A cysteine sits near the start of a helix in Prp, the ribosomal processing cysteine protease of Bacillota, and an 83-residue minibinder is modelled across that helix and the neighbouring strands and loops. All structures and binding effects here are computed, so experiments could show something different.

Target sequence: MIKATIYHNSRKQLCGYCISGHAGFAQKGEDIVCAAVSILAINTVNAIEQLTTTHFHCNANEQKGGYLKIILSDAEKGINHDTELLLKAMVMGLEDLSKEYKKYIRLNYEEV

Starting binder: SKEKTIERIEEFAWFFLRLSEDNGSEEAVDYFVDGLSKMNTPVGKFVKKNKDEFKAFLKKMMNSDPSEDEYEREFEKFIKSLD

Predicted structure:
Amino acid sequence: MIKATIYHNSRKQLCGYCISGHAGFAQKGEDIVCAAVSILAINTVNAIEQLTTTHFHCNANEQKGGYLKIILSDAEKGINHDTELLLKAMVMGLEDLSKEYKKYIRLNYEEV
Amino acid sequence: SKEKTIERIEEFAWFFLRLSEDNGSEEAVDYFVDGLSKMNTPVGKFVKKNKDEFKAFLKKMMNSDPSEDEYEREFEKFIKSLD
Repeated sequence: MIKATIYHNSRKQLCGYCISGHAGFAQKGEDIVCAAVSILAINTVNAIEQLTTTHFHCNANEQKGGYLKIILSDAEKGINHDTELLLKAMVMGLEDLSKEYKKYIRLNYEEV
Repeated sequence: SKEKTIERIEEFAWFFLRLSEDNGSEEAVDYFVDGLSKMNTPVGKFVKKNKDEFKAFLKKMMNSDPSEDEYEREFEKFIKSLD
């Protein structure tokens, strides 16, 4: 099971995400969902770095299976509009993938 | 910086390999690398320049199922082989 956790702050603004786990496939070809989730998550890290001045913490390799966690540094000051828009776009993609790959992706939301 | 870009590529590739562990396919490697190579970022440009070599490296890693330490050593060798 791939777990996708979307973080929001007390103002209900998106402020990060964590992708973890593994798909646990029994058949070849069904692992395309891993590539799709990876590209979506990585593109969002790259976009925030290249297109905004928002600082964030990026953690990888701390868990068994796959692990990538992004937390924006100054969530209490309010999230920059462009950065929040990039996170919303990523969440929209994850929601679509979770509908198509219900057996492999669990999406949930948490306050930080 | 070039060092940060390489560190990111190492981390992103490991993340993908660990999500795909046990039943990864060469088709998924191709999809992942092709997707990265299209990004107009330092990571994307590096992958685009070294696309075939990076695909071969990831297929090797997927088939050998390395520990994190083994992966890090193999990634360093891969980078050195590119110049």

That cysteine, Cys34, touches Phe16, Leu19 and Ser20 of the binder's first helix. Binder Phe15 lies between the target's helix and strands, while the second binder helix covers target Ile39 and Ile42.

The first trial changes binder serine 20 to asparagine, which is predicted to be deleterious. Either residue touches target Cys34, but binder Phe16 loses its contacts with Cys34 and Ser38, and binder Arg8 leaves target Cys58. The amide may disturb the packing next to it.

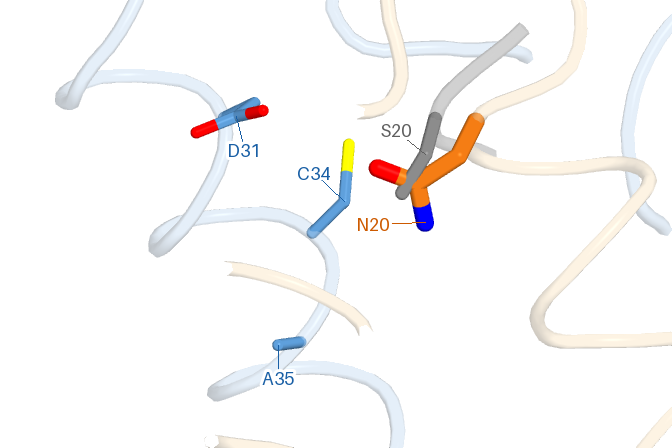
Serine 20 to asparagine near target Asp31, Cys34 and Ala35, with the old side chain gray, the new one orange and target residues blue. The close-ups each come from a single predicted structure, whose polar contacts are dashed; the text follows the consensus of the predictions, so the two can differ.

Mutating tyrosine 71 to lysine, in the binder's fourth helix, is expected to help. Neither side chain keeps contact with the target, yet binder Glu11, Phe15 and Arg18 gain hydrogen bonds to target Asn61. Any link is presumably indirect. This variant becomes the current lead.

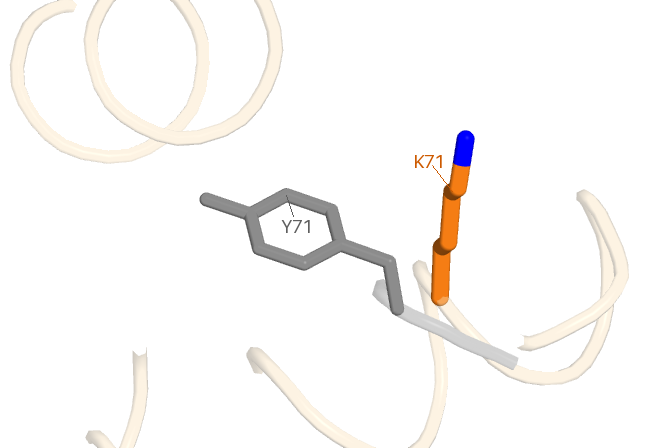
Tyrosine 71 to lysine, with no target residue near enough to draw.

With phenylalanine 12 to methionine, in the first helix, the modelled interaction gets weaker. The ring rests against target Ile42 and Val45, whereas methionine reaches only Ile42, and binder Leu36 also loses target Ile39. A flexible chain probably covers this hydrophobic patch less well.

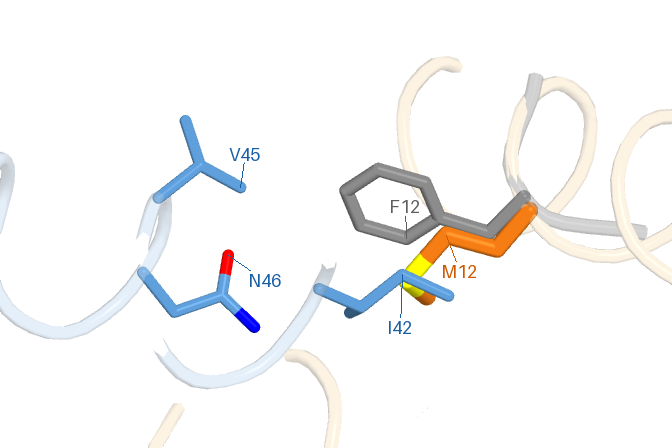
Phenylalanine 12 to methionine beside target Ile42, Val45 and Asn46.

Serine 20 to glutamate is predicted to be neutral, so serine stays. Glutamate keeps target Cys34 and adds contact with Asp31, where repulsion between like charges may cancel the gain. Size alone therefore seems not to explain the asparagine result.

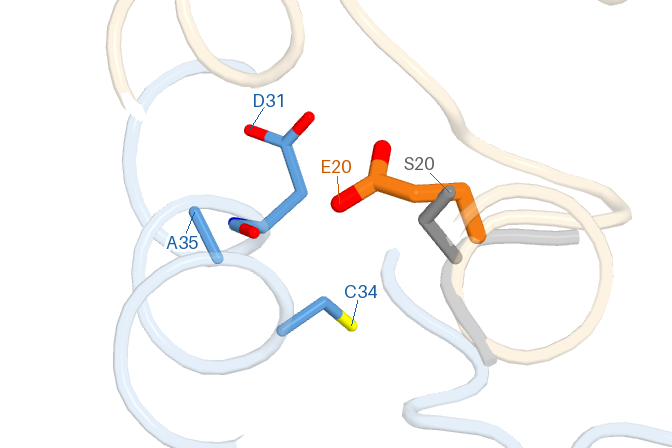
Serine 20 to glutamate near target Asp31, Cys34 and Ala35.

The next trial pairs glutamate 21 to glutamine with glutamate 27 to leucine, and the modelled interaction hardly changes. Loop position 21 only grazes the target either way. Leu27, in the second helix, settles against target Ile32, but binder Ala28 loses target Asp31 and binder Phe12 loses Val45, perhaps offsetting that. Neither mutation is kept.

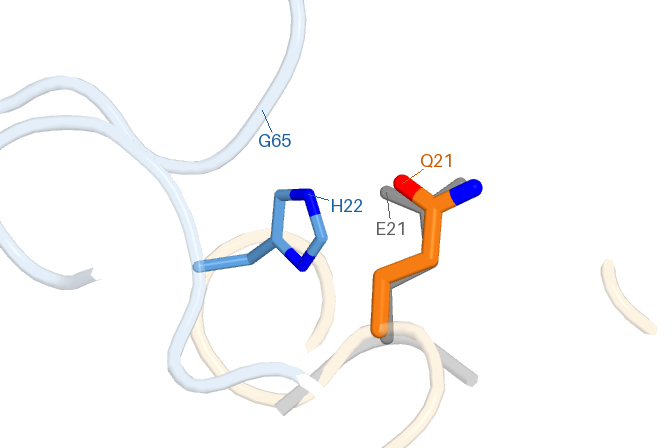
Glutamate 21 to glutamine near target His22 and Gly65.

Changing arginine 18 to glycine, in the first helix, is expected to make little difference. The binder's hydrogen bonds to target Asn61 go, while Gly18 forms a backbone hydrogen bond with target Gly66 and binder Phe15 gains target Ala41 and Ile42. It looks like an even trade, and arginine stays.

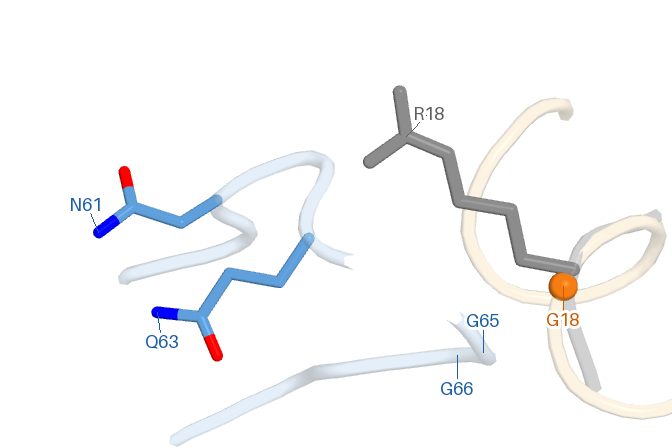
Arginine 18 to glycine beside target Asn61, Gly65 and Gly66.

Glycine 24 to arginine, in the loop after the first helix, is expected to hurt. Glycine brushes target Asp31, but arginine finds no lasting partner despite its opposite charge. Binder Glu11 and Phe15 lose their bonds to target Asn61, and Phe16 leaves target Cys34. The loop may need the backbone freedom that glycine allows.

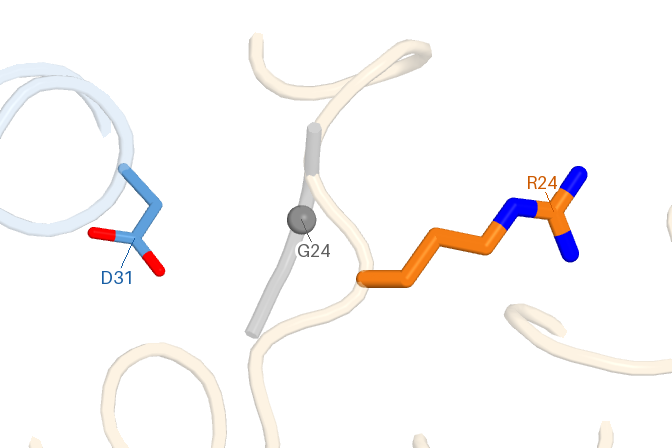
Glycine 24 to arginine near target Asp31.

When asparagine 23 to serine is combined with threonine 41 to serine, the modelled interaction gets much stronger. Binder Asn23 touches target Phe25 and hydrogen bonds to its backbone; Ser23 instead bonds to the backbone of target Gly24 and touches Ala26. In another binder loop, Ser41 keeps threonine's contacts with target Asn46 and Gln50. The shorter residue at 23 may fit the target loop better, but neither mutation is tested alone. Both join Lys71 in the current lead.

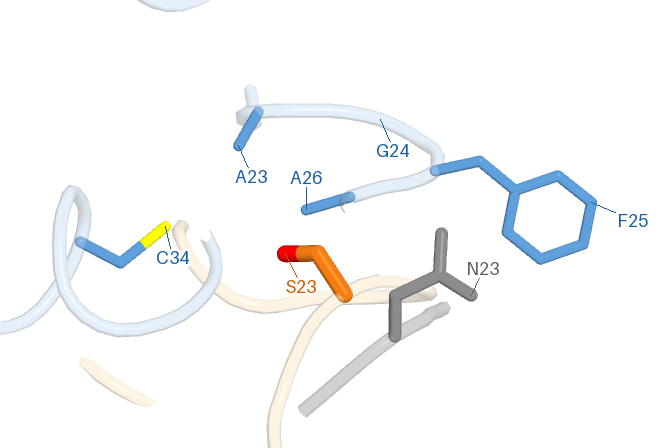
Asparagine 23 to serine beside target Gly24, Phe25 and Ala26.

On this background, arginine 18 to glycine is again predicted to be neutral and is not kept. As before, hydrogen bonds to target Asn61 give way to a backbone bond with Gly66 and extra packing by binder Phe15.

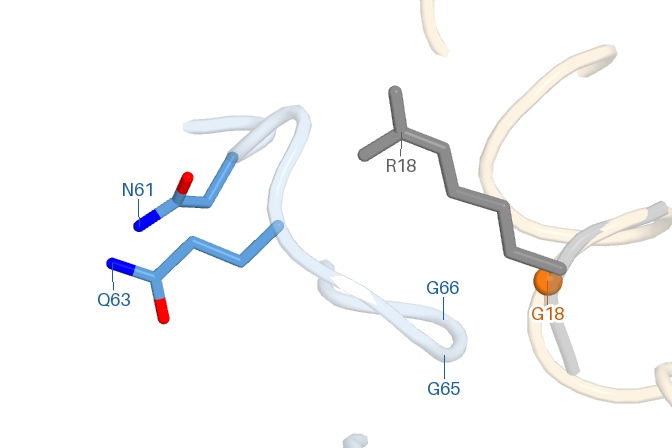
Arginine 18 to glycine near target Asn61, Gln63, Gly65 and Gly66.

Phenylalanine 15 to aspartate is predicted to be strongly deleterious. The ring nestles among target Ile19, Ser38, Gly66, Tyr67 and Leu68. The variant cannot be placed reliably on the target, so its contacts are unknown, but a short, charged group would plausibly leave this largely nonpolar pocket unfilled and be costly to bury.

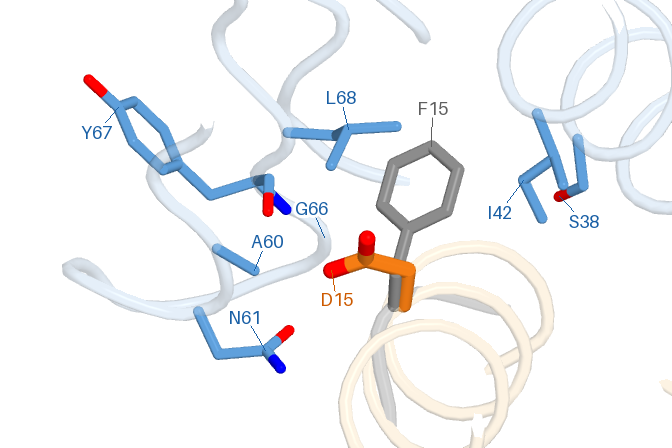
Phenylalanine 15 to aspartate, overlaid on the earlier pose, among target Ser38, Gly66, Tyr67 and Leu68.

Serine 64 to glutamate plus glutamate 68 to arginine, in the third and fourth helices, weakens the modelled interaction. Position 64 stays off the target, while Arg68 gains a salt bridge to target Glu62. Binder Glu11 and Phe15 lose their bonds to the adjacent Asn61, so the bridge may come at the expense of that loop's fit.

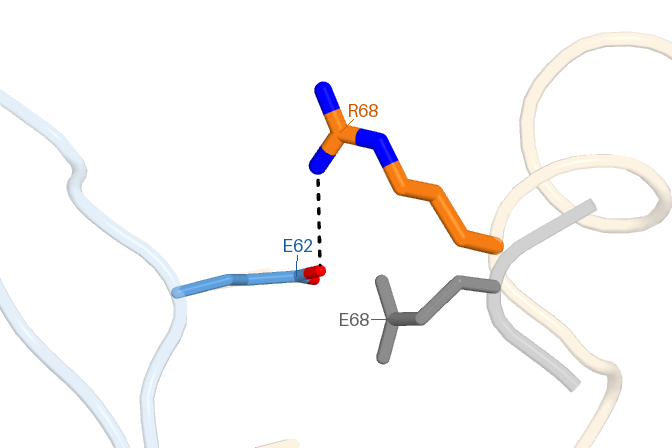
Glutamate 68 to arginine with target Glu62.

Together, arginine 18 to serine and methionine 39 to isoleucine are expected to hurt. Ser18 keeps target Gly65 but loses Asn61. In the loop after the second helix, the new isoleucine keeps target Asn43 and trades target Ile39 and Ile42 for Asn46. Lost hydrophobic contact is a plausible cause, though the two mutations cannot be separated.

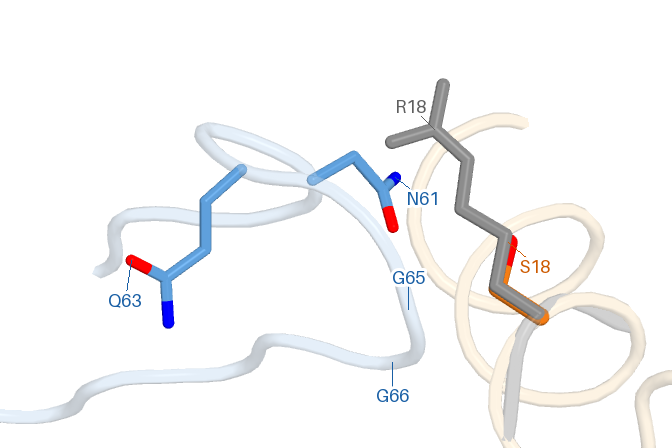
Arginine 18 to serine near target Asn61 and Gly65.

Tyrosine 31 to phenylalanine with methionine 39 to phenylalanine is predicted to be deleterious. In the second helix, Phe31 keeps target Ala35 and adds Ile32 and Ala36, while binder Phe39 keeps target Ile39 and Asn43 but loses Ile42. Both replacements of Met39 give up Ile42, which is suggestive, although each comes with another mutation.

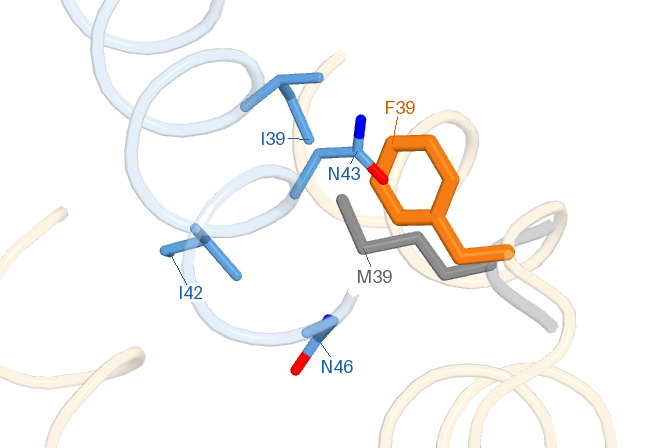
Methionine 39 to phenylalanine beside target Ile39, Ile42 and Asn43.

With glutamate 10 to isoleucine and phenylalanine 12 to isoleucine, the modelled interaction gets far weaker. In the current lead, Glu10 only skims target Asn61 and Phe12 rests on target Ile42. No dependable placement emerges for the variant. Losing the ring may matter, as the methionine trial suggests, but position 10 could contribute.

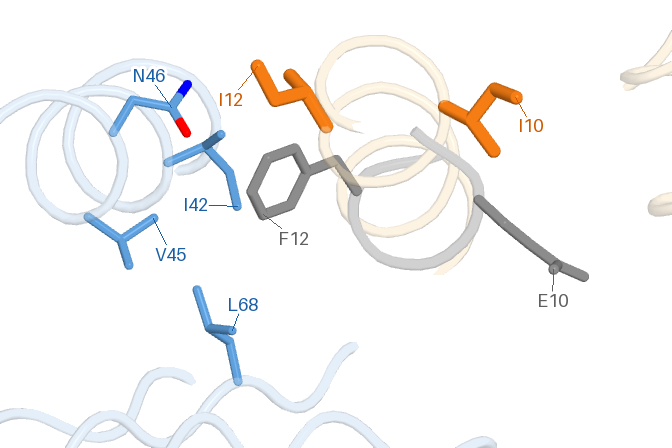
Phenylalanine 12 to isoleucine and glutamate 10 to isoleucine, with target Ile42, Val45 and Leu68.

Tyrosine 31 to glutamate leaves predicted binding about the same and is not adopted. Its contact moves from target Ala35 to Ile32, and binder Ser23 gains target Phe25. An aromatic ring appears dispensable here.

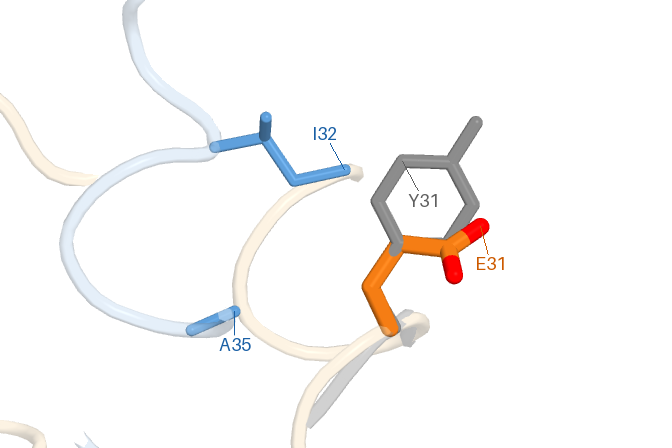
Tyrosine 31 to glutamate near target Ile32 and Ala35.

Mutating arginine 18 to isoleucine is expected to hurt badly. Isoleucine lies against target Gly65 and Gly66 without bonding to Asn61. Glycine also gives up that bond but gains another to Gly66, so the trouble may be a branched side chain crowding the loop with no replacement hydrogen bond.

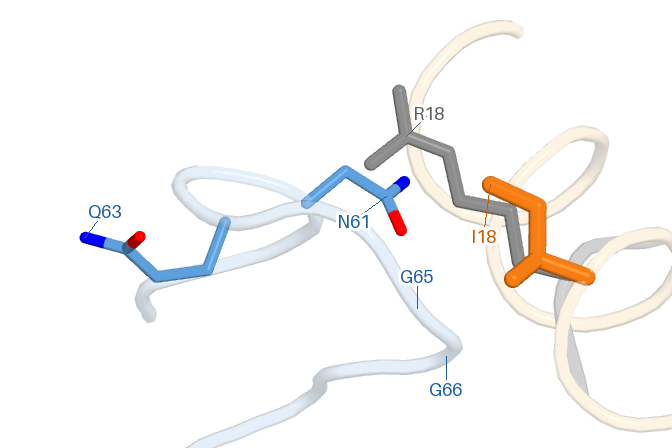
Arginine 18 to isoleucine beside target Asn61, Gly65 and Gly66.

Phenylalanine 15 to tryptophan makes the modelled interaction much weaker. The indole stays in the pocket, reaches target Ile42 and even hydrogen bonds to the backbone of Ile19. However, it loses target Gly66, and neither it nor binder Arg18 bonds to Asn61. Binder Arg8 and Leu19 also lose packing, suggesting that the larger ring shifts the first helix.

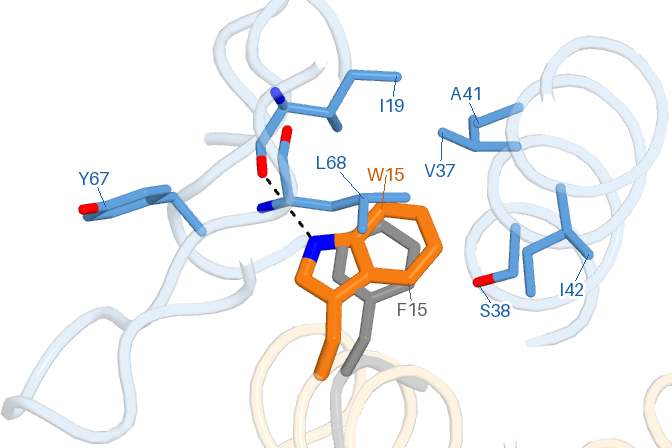
Phenylalanine 15 to tryptophan among target Ile19, Ser38, Ile42, Tyr67 and Leu68.

Glycine 35 to leucine with proline 42 to lysine is predicted to be highly deleterious. Leu35, in the second helix, turns a glancing contact with target Ile39 into real packing, while Lys42, in the third, loses proline's faint contact with target Gln50. Binder Glu11 and Phe15 lose their bonds to target Asn61. Either the added bulk or the missing proline could alter how the helices sit.

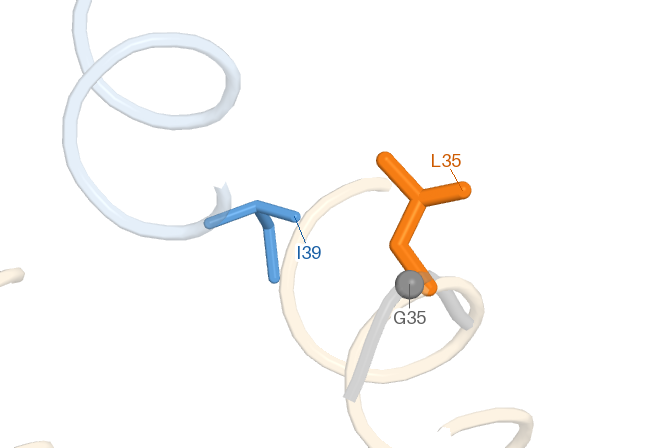
Glycine 35 to leucine beside target Ile39.

The best design overall carries tyrosine 71 to lysine, asparagine 23 to serine and threonine 41 to serine. Its interface is confidently modelled, and its predicted interaction is far stronger than that of the starting binder.

Final binder: SKEKTIERIEEFAWFFLRLSEDSGSEEAVDYFVDGLSKMNSPVGKFVKKNKDEFKAFLKKMMNSDPSEDEKEREFEKFIKSLD

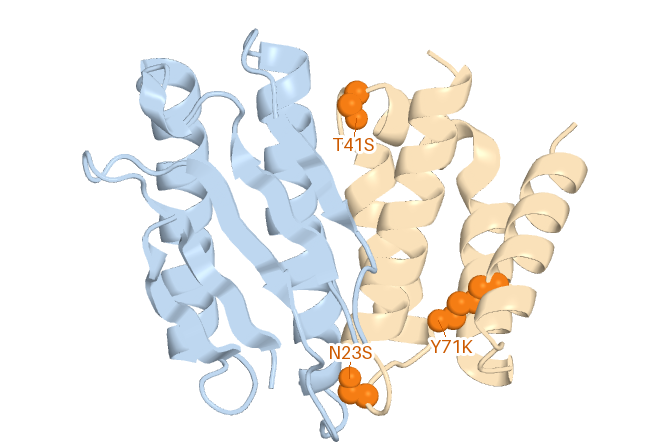
The final complex, with the target pale blue, the binder pale orange and the mutated side chains as orange spheres.

The predictions favor a hydrophobic binder face, with Phe15 in the pocket by target Ile19 and Leu68, Phe16 and Leu19 around target Cys34, and Phe12, Phe32, Leu36 and Met39 around target Ile42. Phenylalanine is preferred over the alternatives tried at 12 and 15, and methionine probably suits 39. At the binder's edges, they favor serines at 23 and 41 as a pair, glycine at 24, and a residue at 18 that hydrogen bonds to the target backbone, along with lysine at 71 away from the interface. Position 31 seems more forgiving. They argue against an acid or a larger ring at 15, isoleucine at 18, asparagine at 20, and leucine at 35 paired with lysine at 42. More generally, a new contact is not expected to pay off if it unsettles the existing fit.